The binder covered a surface of its target, a DsrE family protein from Bacteroidota, where a loop bearing aromatic and small polar side chains adjoined helices bearing lysine and arginine.

Target sequence: MKNIKLLLLFVLLATSTNLFAQKKQHKIVFQFTNANDTMQQKAFVKQLENLTEYWPKAKYEVVLYNQGIELLMITNTFYLERLTALKNKGVQFLICENTLKNRKLSKDIFVKELVAYIPAGIAEIVEKQEQGWSYIKGGF

Starting minibinder, 85 residues: MSEEELLEQMESYLQHLKALRKEIRALEAKGEMSEEDKLDYRGWKLNFKIALEILKEVYKEYKEKGFNEENEIVKEVKEFLEEVS

Computed backbone of the complex, before any changes:
């Protein structure tokens, strides 16, 4: 009886430390849907720079769809150098293929070294949240 | 690339180059740049240089393929390239 209660307490303490350890490893998925002007692009770039400085070892995924994909277009980006630095710090920039299909856009329009592709932006955000990633709406 | 694709690229690069130039000129008109202004200025000038070289290449391909140079987009691009040379 007493040994069983002590064992149950030990198991409870062990599981609590595992839960806290998992909680401290930050994994963040950003939704970004609007890169229409320099203010929108700058606000998001600064947001990423601030967080990567604060949590340099966290995992960062940026899901770009609708007008957010324009952040990484050669013909629209204002922050190529700063975005490259963020990529080099491990930020993943993910372009929604459904947005490309709907807008009839080629992958050639993006800064190739900075981007990867996913089938559906909204689905990626849902799946990451189900996997325990924190969600942030990027920019304003 | 097709004629339509080259025209779309020329228009997109031209608009972006004009937007970059507007931002660069705004910083140059300031009496004193902040450290963030200096970072953005350097990045925008580099971006302008890269985008300009690509526009020149797209314009050159358009002409080499013998497409219609009387198109309004092509005339605007030619004028812009002469202005910044």

Structures and effects on binding were all computed rather than measured. The binder's first helix lay along the target loop from Ile74 to Phe78, while its second helix reached both that loop and the target's Lys42, Lys46, Glu81 and Arg82. Each candidate was made from, and compared with, the best binder so far, called the working design.

The first candidate carried p.Arg42Thr, replacing a second-helix arginine that formed a salt bridge with target Glu81. The variant was predicted to bind less avidly than the starting design. Threonine only grazed Glu81, and although binder Asn47 gained contact with target Leu80, this apparently did not make up for the loss of the long, charged side chain.

The next candidate combined p.Ser12Ala, at a first-helix serine resting against target Thr75, with p.Ala51Leu, at a second-helix alanine with no consistent target contact. The predicted outcome for binding was an improvement, and both substitutions entered the working design. Ala12 still met Thr75, and Leu51 brushed target Ile74. Added nonpolar surface or alanine's preference for helices may have helped, but neither substitution was tested alone.

The pair p.Glu23Pro and p.Asp40Asn altered both helices. Binder Glu23 had touched target Thr38 and Phe78, while Asp40 had formed salt bridges with target Lys42 and Arg82 and leaned on Tyr79. Binding was expected to weaken greatly. The model could not place the variant reliably. Proline may have distorted the first helix and asparagine removed a complementary charge, so either could have been responsible.

Another candidate joined p.Arg42Phe to p.Leu51Ile. In the working design, Arg42 no longer held a persistent target contact, and Leu51 only skimmed target Ile74. The mutant was predicted to bind less avidly. Ile51 settled against Ile74, whereas Phe42 found no lasting partner, so the contacts did not explain the decline.

The substitution p.Glu36Asn replaced a second-helix glutamate that lay against target Lys42 and formed salt bridges with Lys46 and Arg82. On this prediction, it made binding much weaker. Asn36 kept only a glancing contact with Lys46, suggesting that a shorter, neutral side chain could not engage this basic patch.

Nearby, p.Leu39Ala shortened a binder leucine that rested on target Arg82. When it was modeled, the complex was strongly destabilized. Ala39 lost that contact and scarcely reached target Glu81. Leucine had probably supported the arginine's aliphatic stem, complementing the salt bridges at its charged tip.

In the first helix, p.His16Leu replaced a histidine that hydrogen-bonded to the backbone of target Thr75 and Thr77 and nestled against Thr75, Asn76 and Phe78. The variant was predicted to bind far less avidly than the working design. No dependable binding arrangement emerged, plausibly because leucine's side chain could not hydrogen-bond to the loop.

The substitutions p.Asp40Gly and p.Leu51Met replaced, respectively, the aspartate paired with target Lys42 and Arg82 and the leucine at the edge of target Ile74. The computed outcome for binding was a steep decline. The binder's placement became uncertain. Glycine, which lacks the charge and tends to loosen helices, was a plausible cause, although methionine's contribution could not be separated.

The candidate p.Arg42His changed the binder arginine that now lacked a steady partner. Its hold on the target was expected to weaken. His42 made only marginal contact with target Glu81, leaving the cause unclear. Since the threonine and phenylalanine candidates had also declined, arginine may have supplied a useful attraction to Glu81 even without a fixed salt bridge.

With p.Glu36Arg, the binder glutamate facing target Lys42, Lys46 and Arg82 became an arginine. This mutant was predicted to bind far less avidly, and its position on the target was unresolved. A positive charge amid those basic side chains would likely have turned attraction into repulsion.

The next candidate paired p.Tyr13Phe with p.Asn47Gly. Binder Tyr13 had lain against target Ile74 and Thr75, and Asn47 against target Leu80. By this prediction, the pair made binding much weaker. No trustworthy contacts could be assigned. The missing tyrosine hydroxyl, the missing asparagine side chain or glycine's flexibility in the second helix might each have contributed.

Together, p.His16Phe and p.Glu36Gln changed the histidine bonded to the target loop and the glutamate at the basic patch. In the model, the complex was severely destabilized and had no well-defined geometry. Phenylalanine offered a ring without hydrogen-bonding nitrogens, and glutamine offered length without charge, suggesting that shape alone was insufficient at one or both sites.

The combination of p.Asp40Thr and p.Arg42Leu replaced the aspartate bridging target Lys42 and Arg82 and the binder arginine without a regular contact. This variant was expected to bind much less avidly than the working design. It could not be positioned with confidence. Lost charges, and perhaps threonine's poor fit to a helix, were possible reasons.

Another candidate carried p.Ala19Val, at a first-helix alanine touching target Phe78, and p.Asp40Glu, at the aspartate contacting target Lys42, Tyr79 and Arg82. The predicted result for binding was a large decline, with no convincing bound arrangement. Charge was conserved but both side chains grew, so crowding at Phe78 or a misplaced carboxylate may have been to blame.

The substitutions p.Tyr13Glu and p.Glu36Tyr exchanged the binder tyrosine beside target Ile74 and Thr75 with the glutamate at the basic patch. Contact with the target was predicted to weaken sharply, and the interface could not be reliably described. The exchange presumably mismatched one or both sites, putting charge beside isoleucine and withdrawing it from the basic residues.

The single substitution p.Glu36Ile again replaced the partner of target Lys46 and Arg82. The mutant was expected to bind far less avidly. The model settled on no credible placement. As with asparagine and arginine here, the likeliest explanation was the absence of a negative charge.

The substitution p.Asn47His replaced the second-helix asparagine that touched target Leu80. On this prediction, it made binding stronger, and it joined the working design. His47 hydrogen-bonded to the backbone of target Ile74 and fitted against Ile74, Thr77 and Leu80, while binder Leu51 closed onto Ile74. The larger polar ring apparently gripped the loop well enough to offset the loss of binder Glu23's contact with target Thr38 and binder Asp40's salt bridge with target Lys42.

The best design thus carried p.Ser12Ala, p.Asn47His and p.Ala51Leu. It was predicted to bind far better than the starting design, through a confidently modeled interface.

Final sequence: MSEEELLEQMEAYLQHLKALRKEIRALEAKGEMSEEDKLDYRGWKLHFKILLEILKEVYKEYKEKGFNEENEIVKEVKEFLEEVS

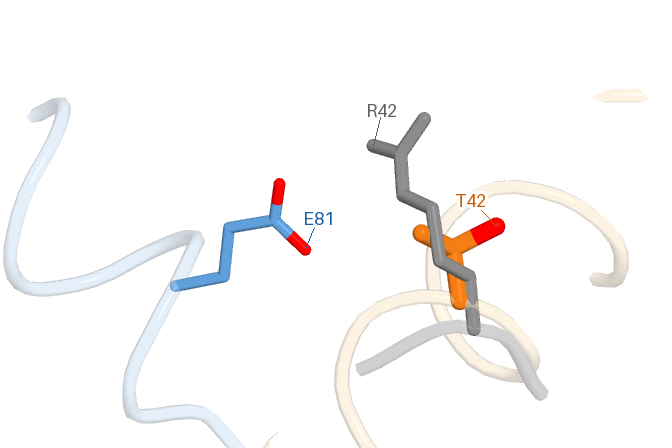
The p.Arg42Thr site beside target Glu81, with the old side chain gray, the new one orange and target residues blue. Throughout, dashed lines are the polar contacts of just the one model drawn; the text counts only contacts that most of the models share.



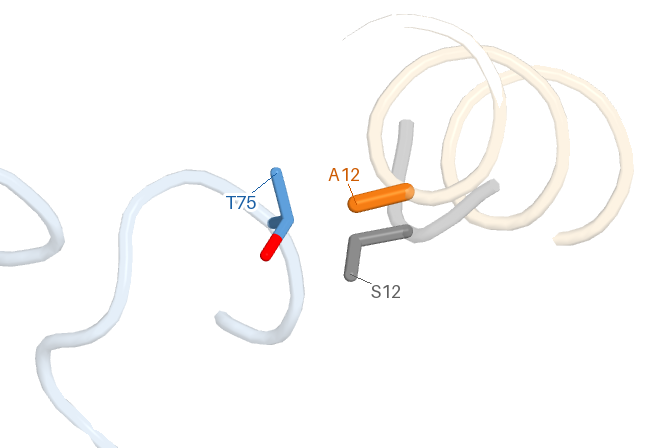
The p.Ser12Ala site beside target Thr75.



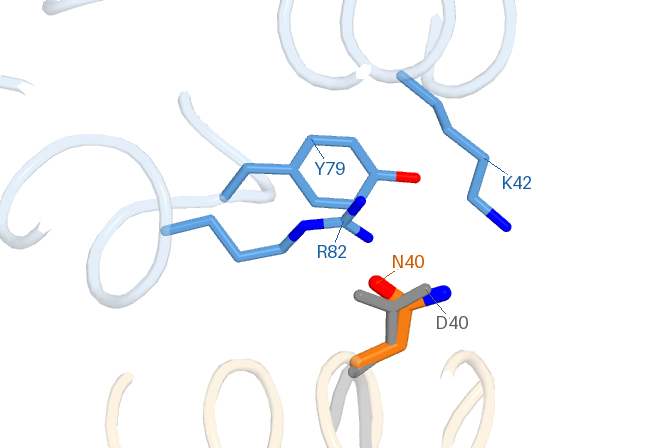
The p.Asp40Asn site, overlaid on the earlier design's pose, with target Lys42, Tyr79 and Arg82.



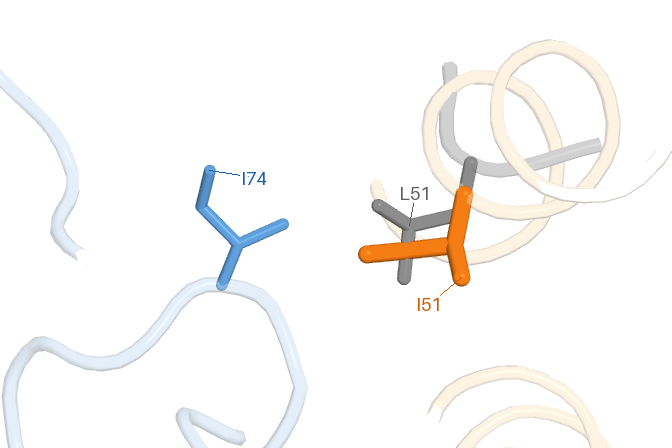
The p.Leu51Ile site beside target Ile74.



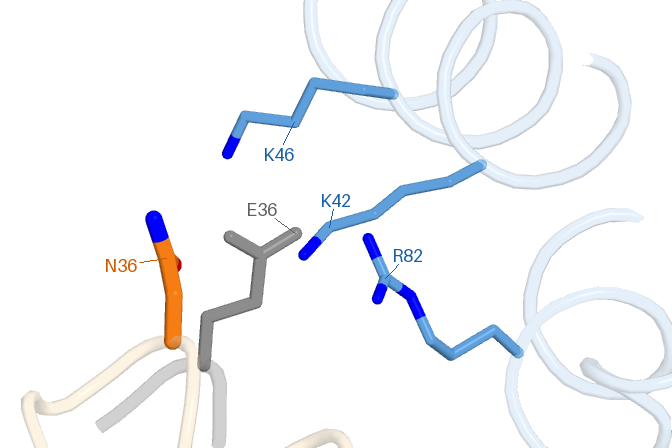
The p.Glu36Asn site with target Lys42, Lys46 and Arg82.



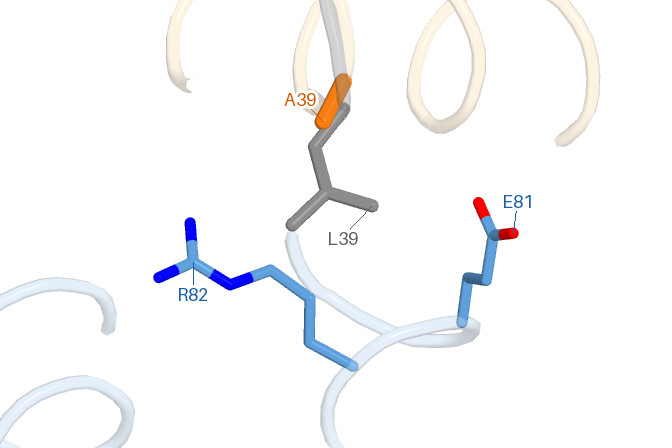
The p.Leu39Ala site with target Glu81 and Arg82.



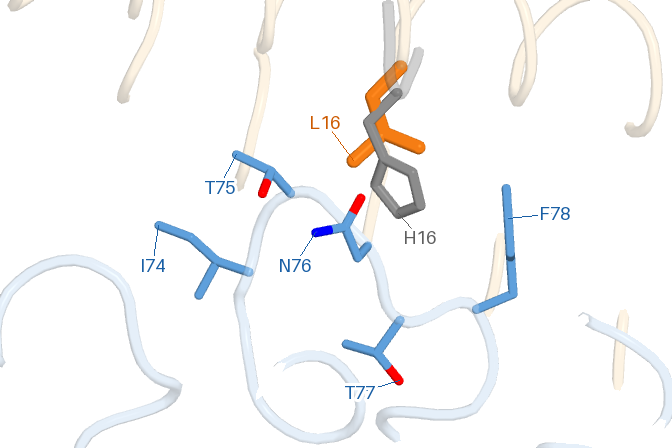
The p.His16Leu site with target Ile74 through Phe78.



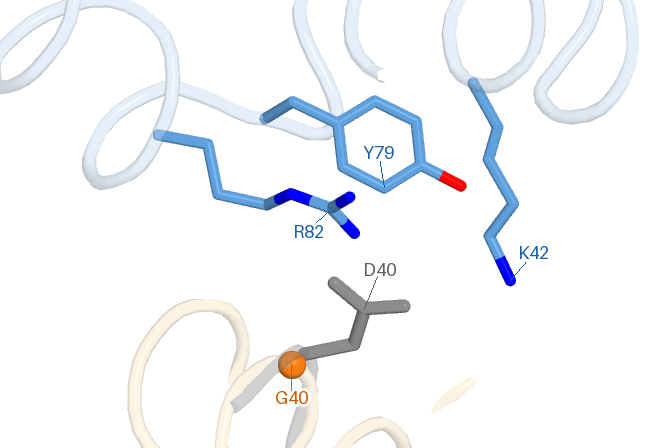
The p.Asp40Gly site, overlaid on the earlier design's pose, with target Lys42, Tyr79 and Arg82.



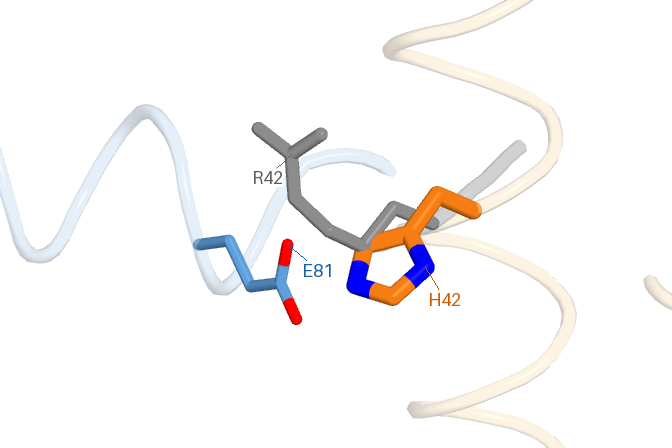
The p.Arg42His site beside target Glu81.



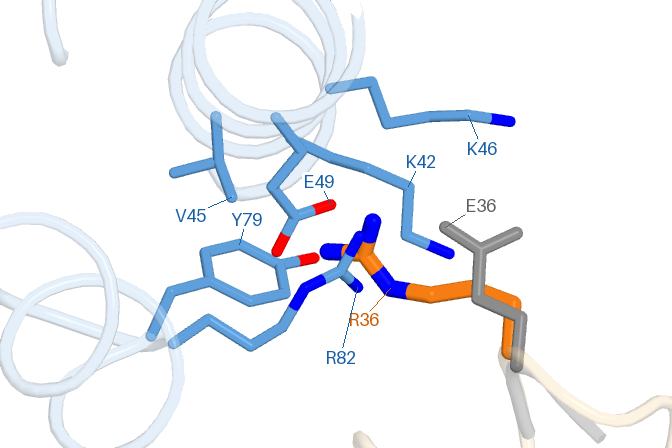
The p.Glu36Arg site, overlaid on the earlier design's pose, with target residues including Lys42, Lys46 and Arg82.



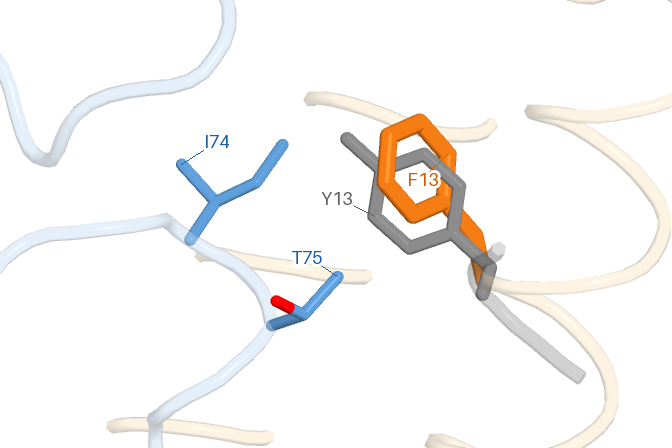
The p.Tyr13Phe site with target Ile74 and Thr75.



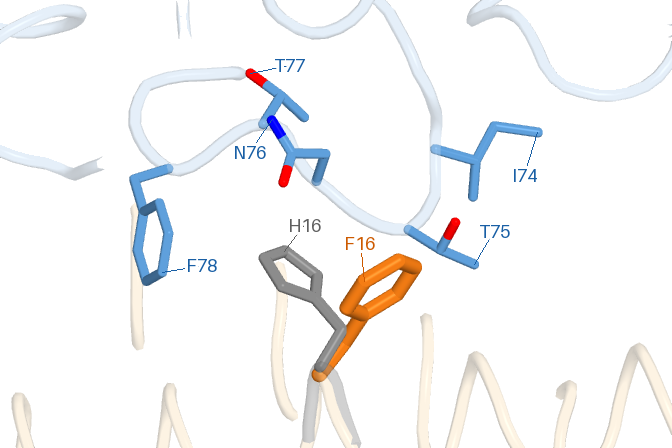
The p.His16Phe site, overlaid on the earlier design's pose, with target Ile74 through Phe78.



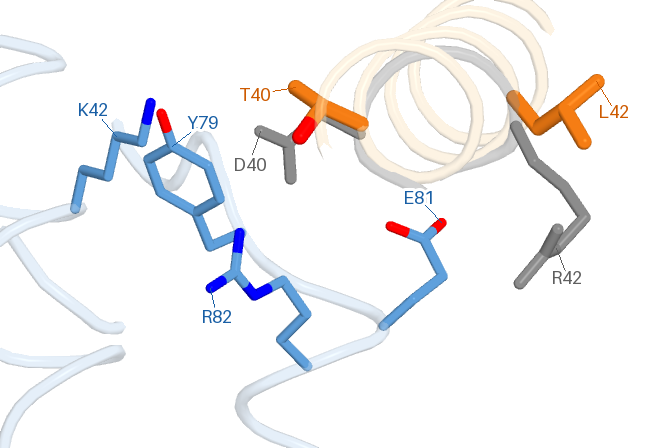
The p.Asp40Thr and p.Arg42Leu sites with target Lys42, Tyr79, Glu81 and Arg82.



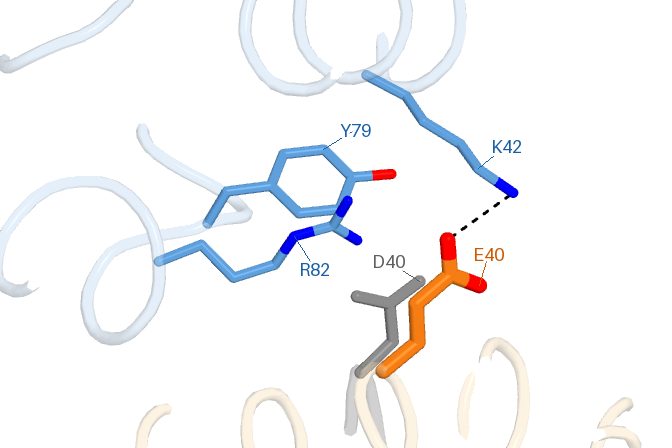
The p.Asp40Glu site with target Lys42, Tyr79 and Arg82.



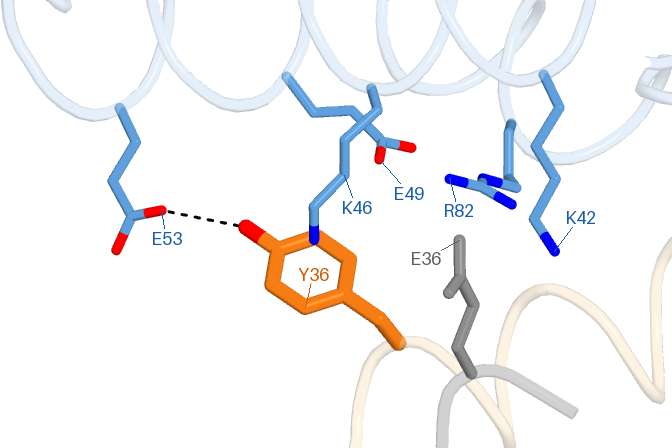
The p.Glu36Tyr site with target residues including Lys42, Lys46 and Arg82.



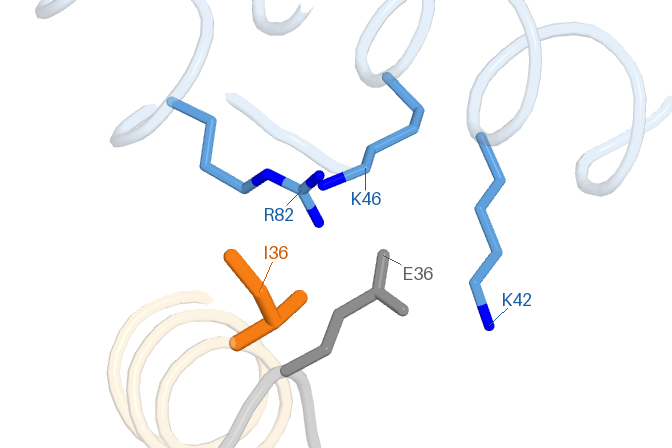
The p.Glu36Ile site with target Lys42, Lys46 and Arg82.



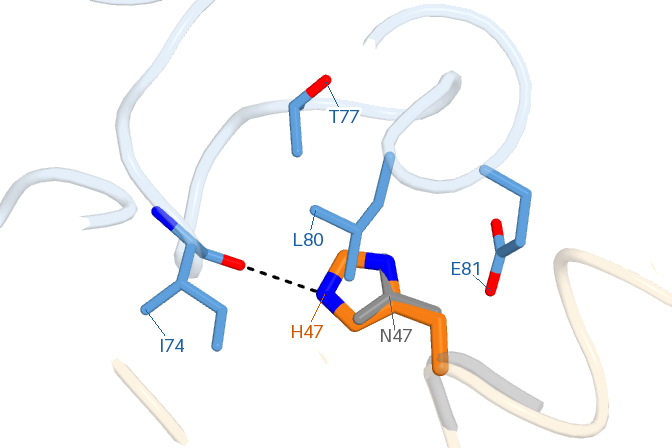
The p.Asn47His site with target Ile74, Thr77, Leu80 and Glu81.



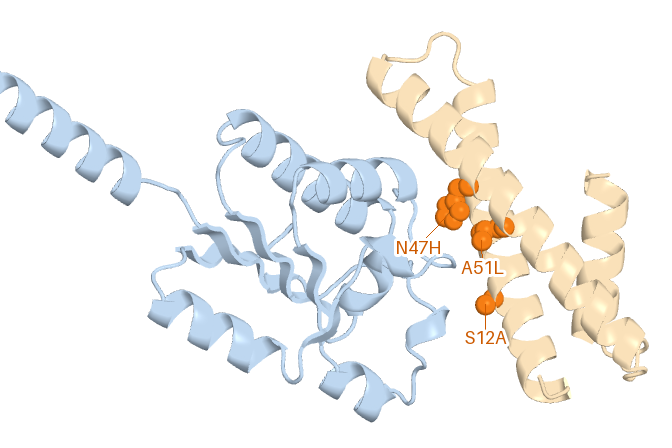
The final complex, with the target pale blue, the binder pale orange and side chains that differ from the start as orange spheres.

Against this target, the predictions favored a binder that engaged both the loop and the basic patch. At the loop, they favored histidines at binder positions 16 and 47, whose rings combined packing with hydrogen bonds to the target backbone. Around them, binder Ala12 and Tyr13 met target Thr75, Leu51 met target Ile74, and Ala19, Leu20 and Glu23 covered target Phe78. Binder Trp44, never varied, hydrogen-bonded to the backbone of that phenylalanine. At the basic patch, the predictions favored an acidic Glu36 and a bulky aliphatic Leu39 on the binder. They also favored keeping its Arg42 and Asp40, although the aspartate was only ever changed alongside another residue. The changes most clearly disfavored were removing or reversing the charge at position 36, trimming position 39 to alanine and placing a nonpolar side chain at position 16.